A tryptophan on one of the target's helices is the landmark of this site, with a second tryptophan, a proline and several charged side chains for company. The target is methylated-DNA--protein-cysteine methyltransferase, a DNA repair protein, from Candidatus Desantisbacteria.

Target sequence: MPKKNQRVIKYTVLKIEKKCLSMDEAWMGICSTKKGISLVVLPRLTEEEVLQTIREHTQGANLEESPQHFENLKKDLLDYFSGRKVEFDYPIDLSHYTPFQSAVFTATRSIPYGETRSYHWIARKIGNPKGSRAVGQALKENSIPILVPCHRVIEQNGKIGGFSPGIKWKEWLLQLEGVLLT

The starting minibinder, 70 residues long: MTREELERFREEMAEILAELAAIMLELLVIAVAPGIGDEKRDYADREWAKYMRIGRGKHRELYRVERENA

This is the structural model for those sequences.
């Protein structure tokens, strides 16, 4: 008999069509639990890369492809990647994070499109003003980029800082939002 | 700048910025792809630097025009 207590995770893979260079498409992934969005896979060259990331992140949960479930979020992400200002008002599932990580992500979600804040600012906002390095470590564990806009958190001196998916992603996301770093 | 001129500027800039965003996303996806090969990755990295610089210039222009007409 199949295990009756396995959780179900809804997912979709979406295509980002590009006609500029000879590249055909890029692919993103989205997952949700009953509590909200739980994974965003930033664009990859192939659909298989996205599906592999989803399988690894969900660790054997029952996956249900559910494109209709994500219809509005897909439209918002496509608008966002075209350079338009988008406010992402979607529930996110923070239940697998520590209370400290959840506080960091919640504070990070308050940073408006096209603005940045420092790691120190986040630490202060969550009541842990000495915790700037810990904020950085928490942000490295963010599995929901864009909706939790960790790319908007930079060093207090204005330097860009790190980014788990790679520094080019952070540079691009900031530039997409019109942020000018000196 | 008249209201109509400013709206036309915004529309033209939005098209340019969308095009740049698309080019840069393509280059970024190539640059980070596993198994893509050093030659293609090096090309993507060089073009990334070029288009990053162009995009920064366009955003600076947009920012200046918006401030001057606020």
């Amino acid at each position: 008999m199949p295990k009756k207590n396995q959780r179900v995770i809804k997912y979709t893979v979406l295509k980002i069509e590009k006609k500029c260079l000879s590249m055909d498409e890029a692919w993103m992934g989205i997952c949700s639990t009953k509590k909200g969005i739980s994974l965003v896979v930033l664009p990859r060259l192939t659909e298989e890369e996205v599906l592999q990331t989803i399988r690894e992140h969900t660790q054997g949960a029952n996956l249900e492809e559910s494109p209709q479930h994500f219809e509005n979020l897909k439209k918002d992400l496509l608008d966002y990647f075209s350079g338009r200002k988008v406010e992402f008002d979607y529930p996110i599932d923070l239940s697998h994070y520590t209370p400290f990580q959840s506080a960091v992500f919640t504070a990070t979600r308050s940073i408006p499109y096209g603005e940045t804040r420092s790691y120190h600012w986040i630490a202060r906002k969550i009541g842990n003003p000495k915790g700037s390095r810990a904020v950085g470590q928490a942000l490295k564990e963010n599995s929901i980029p864009i909706l939790v806009p960790c790319h908007r958190v930079i060093e207090q001196n204005g330097k860009i800082g790190g980014f788990s998916p790679g520094i080019k992603w952070k540079e691009w996301l900031l530039q997409l939002e019109g942020v000018l770093l000196t | 700048m008249t209201r109509e001129e400013l709206e036309r500027f915004r529309e033209e800039m939005a098209e340019i910025l969308a095009e740049l965003a698309a080019i840069m996303l393509e280059l970024l996806v190539i640059a980070v792809a596993p198994g893509i090969g050093d030659e293609k990755r090096d090309y993507a990295d060089r073009e990334w630097a070029k288009y990053m610089r162009i995009g920064r210039g366009k955003h600076r222009e947009l920012y200046r025009v918006e401030r001057e007409n606020a």

The binder meets the target's landmark, Trp172, and its surroundings with two helices and the loop between them. Every structure and binding outcome here comes from computer prediction, not from measurement. Each design is made from, and compared with, the best so far, called the working design.

Problem: Ile36, in the binder's loop, only grazes the target's Leu45. What does the larger side chain of I36Y do?

Solution: This design is predicted to bind worse and is dropped. Tyr36 does settle against Leu45, but on the binder's second helix His59 and Arg60 lose their packing with target Gln175 and Leu180, respectively. The local gain may come at a distant cost.

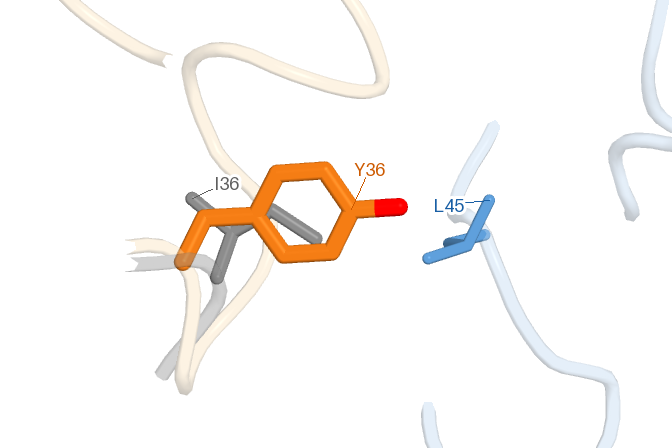
I36Y beside target Leu45, with the old side chain gray, the new one orange and the target blue. Dashes in these pictures mark polar contacts in a single prediction; only those that persist from model to model count as bonds in the text.

Problem: Glu26, on the binder's first helix, brushes target Cys20 and Ser22, while Tyr51, on the second, brushes target Gln175. How does E26I/Y51R fare?

Solution: Predicted binding is far worse, so the starting design stays. No reliable bound arrangement emerges. Such light original contacts don't explain the loss, and neither replacement can be blamed alone.

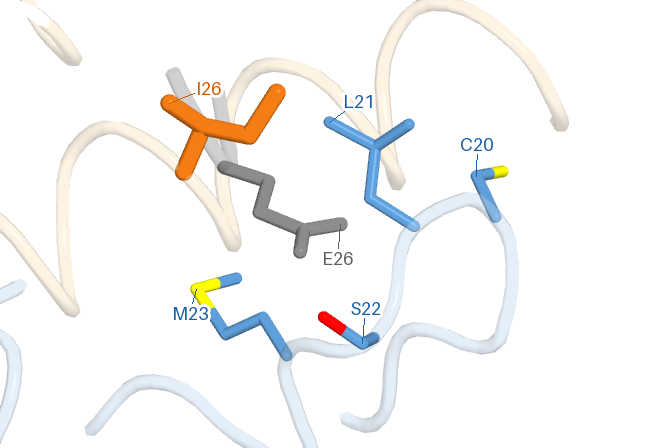
E26I overlaid on the working design's pose, near target Cys20, Leu21, Ser22 and Met23.

Problem: The binder's His59 hydrogen-bonds to the backbone of target Gln175 and rests against that residue and Gly178. Its neighbor Arg60 lies on target Leu180. What happens with H59N/R60T?

Solution: The prediction is about the same, and the pair is not kept. Asn59 loses the hydrogen bond but meets Gly178 and Leu180. Thr60 hardly reaches Leu180, which binder Tyr63 now contacts, and binder Val29 leaves target Trp169. The gains and losses may cancel.

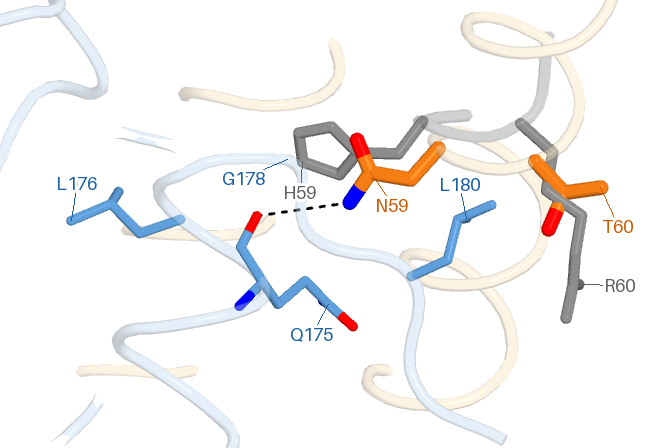
H59N/R60T with target Gln175, Leu176, Gly178 and Leu180.

Problem: On the binder's first helix, Ala21 makes a backbone hydrogen bond to target Trp172. What comes of A21V?

Solution: It is predicted to bind about as well, so alanine stays. Val21 keeps the bond and nestles against target Trp172, Gln175 and Leu176, while binder Arg56 gains a salt bridge to target Glu171. Possibly offsetting this, binder Met24 loses Trp172, binder Met52 loses Gln175, and binder His59 gives up its hydrogen bond.

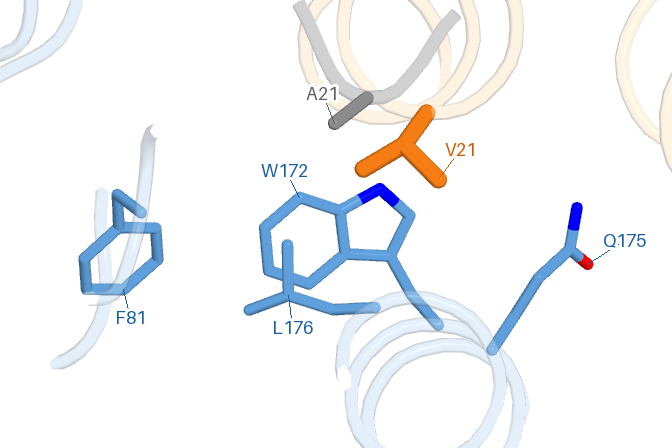
A21V among target Phe81, Trp172, Gln175 and Leu176.

Problem: Next door, the binder's Ala22 has only faint contact with target Lys18 and Cys20. How does A22V compare?

Solution: Predicted binding holds level, and the replacement is set aside. Val22 leans on Lys18, but contact with a flexible lysine is probably worth little.

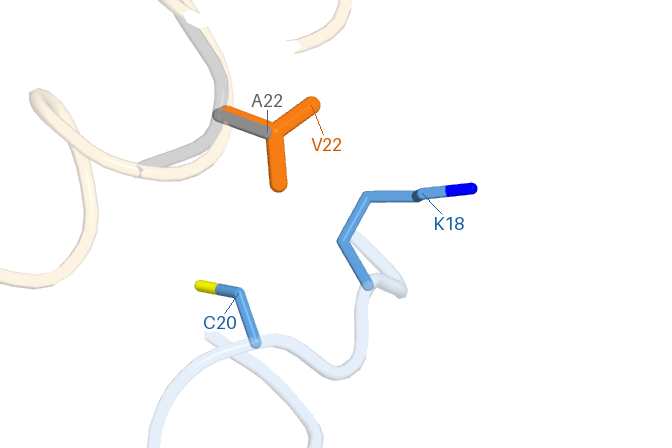
A22V next to target Lys18 and Cys20.

Problem: Leu25 and Leu28, on the binder's first helix, both press on target Trp169 and Trp172. Leu25 also meets target Pro43, and Leu28 target Lys168. What does L25Y/L28N do?

Solution: The design is predicted to bind far worse, with no dependable placement on the target, and both leucines stay. Tyrosine may be too bulky for this space, and asparagine too polar to cover the tryptophans. Either or both could be responsible.

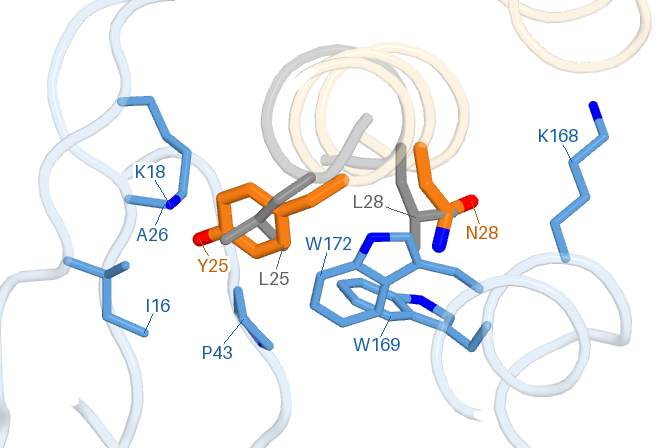
L25Y/L28N with target Ile16, Lys18, Ala26, Pro43, Lys168, Trp169 and Trp172.

Problem: Binder Leu25 sits against target Pro43, Trp169 and Trp172, and binder Arg60 against target Leu180. What about L25I/R60V?

Solution: This pair is predicted to bind better and becomes the working design. Ile25 touches Pro43, Trp172 and now target Phe81 in place of Trp169, while Val60 just skims Leu180. Binder Val29 gains target Ala26, and binder Met52 adds packing on Trp172 and a backbone hydrogen bond to target Gln175. Isoleucine branches closer to the backbone than leucine and may fit this hydrophobic patch more snugly, though the two replacements cannot be credited separately.

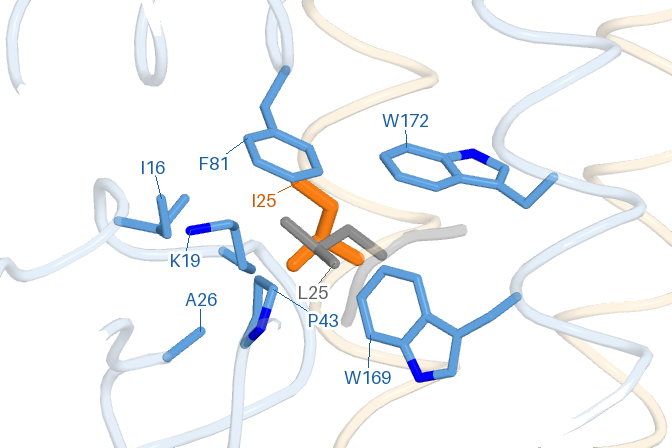
L25I amid target Ile16, Lys19, Ala26, Pro43, Phe81, Trp169 and Trp172.

Problem: Asp45, on the binder's second helix, forms a salt bridge with target Lys168. What follows when D45N removes the charge?

Solution: Little changes in predicted binding, and aspartate remains. Asn45 scarcely contacts the lysine, while binder Ile23 and Val29 slip off target Cys20 and Ala26, respectively. The bridge seems dispensable, perhaps because water competes for both charges.

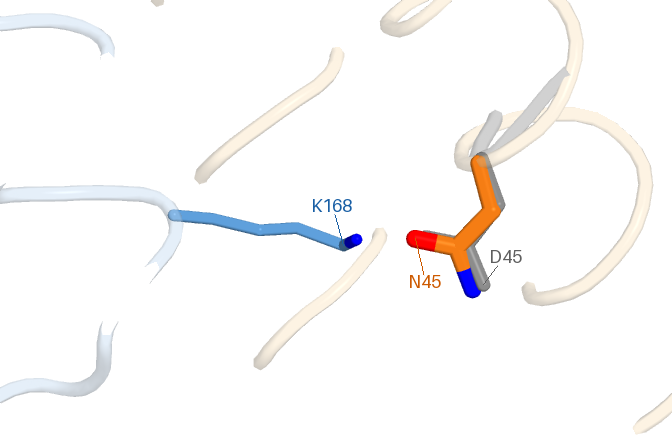
D45N opposite target Lys168.

Problem: The binder's Val60 only skims target Leu180. Does the longer side chain of V60L make a difference?

Solution: The two designs are predicted to bind about equally, so valine stays. Leu60 and binder His59 both come to rest on Leu180, but His59 stops packing against target Gln175, which looks like an even trade.

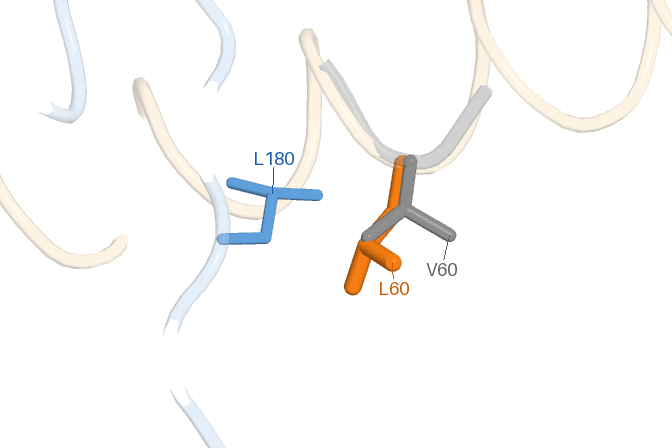
V60L beside target Leu180.

Problem: Binder Leu28 lies across target Lys168, Trp169 and Trp172. How does the more flexible L28M perform?

Solution: The prediction is essentially a tie, and leucine is retained. Met28 holds the tryptophans but not the lysine. Binder Ile25 gains target Ile16 and binder His59 gains target Leu180, while binder Ile23 loses target Cys20. A hydrophobic side chain of similar size apparently does the same job.

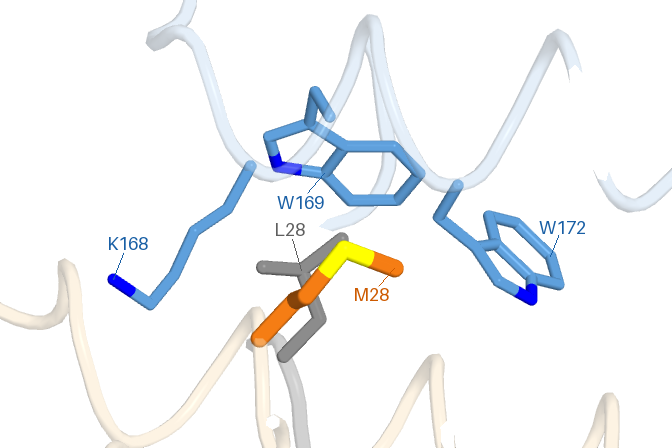
L28M against target Lys168, Trp169 and Trp172.

Problem: Met24, on the binder's first helix, rests against target Trp172. What happens with the smaller, polar side chain of M24T?

Solution: Binding is predicted to be better, making this the working design. Thr24 hydrogen-bonds to Trp172 where methionine simply packed. Tryptophan's mostly greasy ring carries an NH group, so a polar partner may suit its edge. The gain comes even though binder Glu26 now sits near target Asp24, another negative charge.

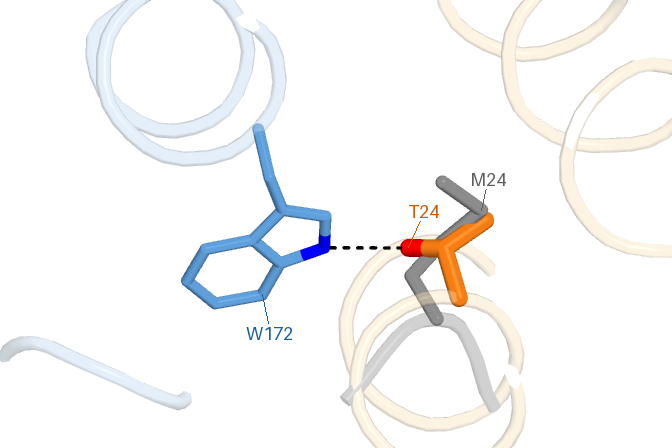
M24T alongside target Trp172.

Problem: On the same binder helix, Leu27 has no consistent contact with the target. What is the effect of L27E?

Solution: It is predicted to bind far worse and is discarded. The binder can no longer be placed with confidence, and interface contacts offer no explanation. Leu27 may support the binder's own fold, or a charge here may lie too near the target's hydrophobic surface.

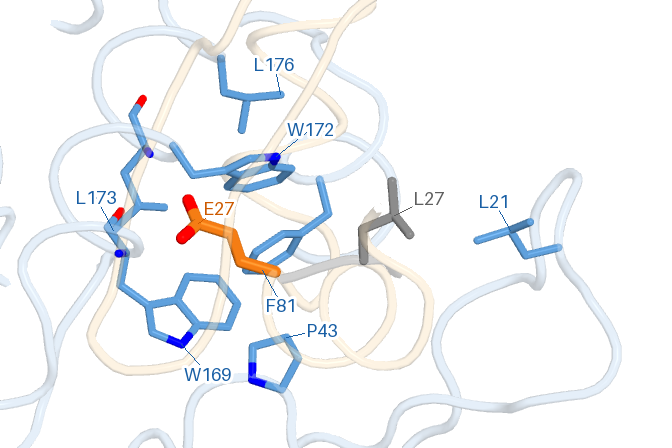
L27E overlaid on the working design's pose, with target Leu21, Pro43, Phe81, Trp169, Trp172, Leu173 and Leu176.

Problem: In the current working design, binder Val60 sits against target Leu180. What does an aromatic ring, V60Y, change?

Solution: Predicted binding barely moves, and valine is kept. Tyr60 also lies on Leu180. Binder Ala22 and Ile30 pick up target Lys18 and Met23, binder Arg56 bridges to target Glu171, and binder Glu26 is no longer close to target Asp24. These favorable-looking changes don't explain the flat result.

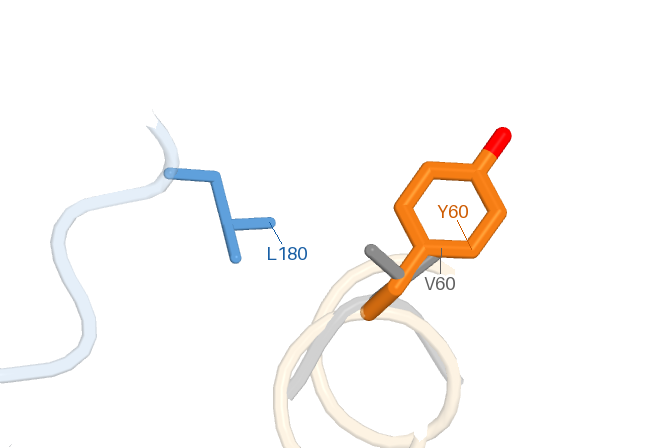
V60Y near target Leu180.

Problem: Binder His59 hydrogen-bonds to the backbone of target Gln175 and touches target Gly178. Where does H59T lead?

Solution: The design is expected to bind much as before, so histidine stays. Thr59 gives up the bond and lies against Gly178 and target Leu180. Binder Tyr63 may compensate by bonding to the Gly178 backbone and contacting Leu180, as may a salt bridge from binder Arg56 to target Glu171.

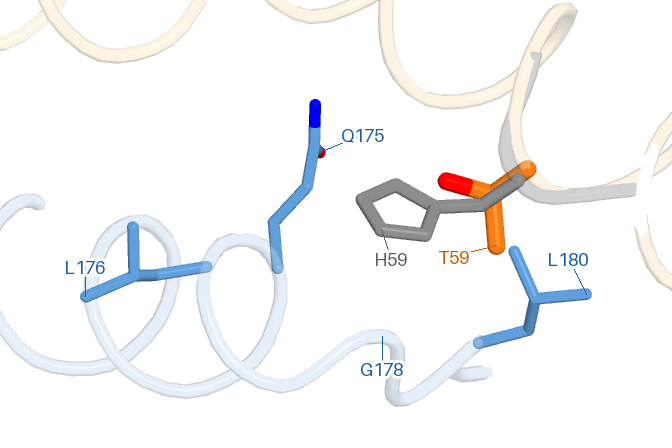
H59T with target Gln175, Leu176, Gly178 and Leu180.

Problem: Arg56, on the binder's second helix, hydrogen-bonds to the backbone of target Leu181. How does R56K compare?

Solution: No real difference in binding is predicted, and arginine remains. Lys56 bonds to the same backbone, suggesting that either long, positive donor serves.

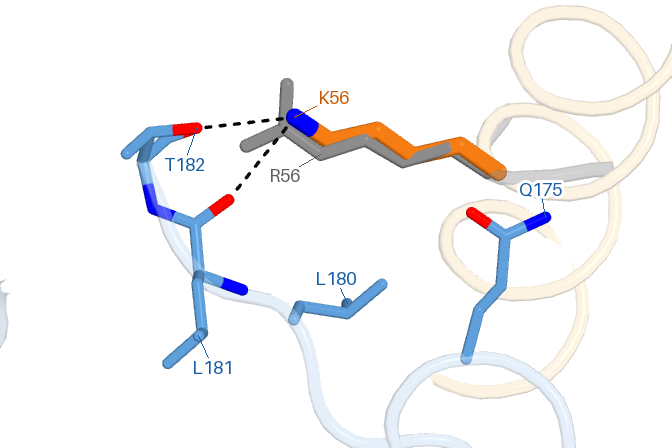
R56K near target Gln175, Leu180, Leu181 and Thr182.

The best design overall carries M24T/L25I/R60V. It is predicted to bind far better than the start, with a confidently modelled interface.

Final sequence: MTREELERFREEMAEILAELAAITIELLVIAVAPGIGDEKRDYADREWAKYMRIGRGKHVELYRVERENA

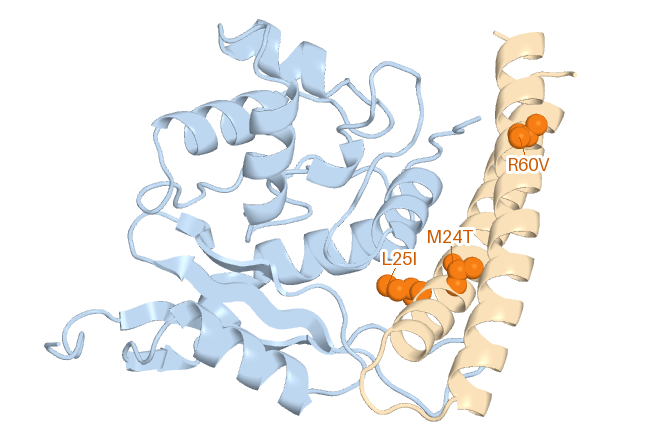
The final complex, with the target pale blue, the binder pale orange and the M24T/L25I/R60V side chains as orange spheres.

For this target, the predictions favor a first helix that covers the patch formed by the target's Pro43, Phe81, Trp169 and Trp172 with medium-sized hydrophobic side chains. On the binder, that means isoleucine at 25 (tested only alongside Val60), leucine or methionine at 28, and Val29, which is never varied. At binder position 24, they prefer a threonine that hydrogen-bonds to Trp172 over a methionine that rests on it.

The binder's second helix adds packing through Trp48 and Met52, also never varied, and tolerates the replacements tried at 45, 56, 59 and 60, with no predicted gain from going larger than valine at 60. The predictions argue against glutamate at binder position 27, tyrosine at 36, and the pairs L25Y/L28N and E26I/Y51R, so even residues that hardly meet the target deserve care.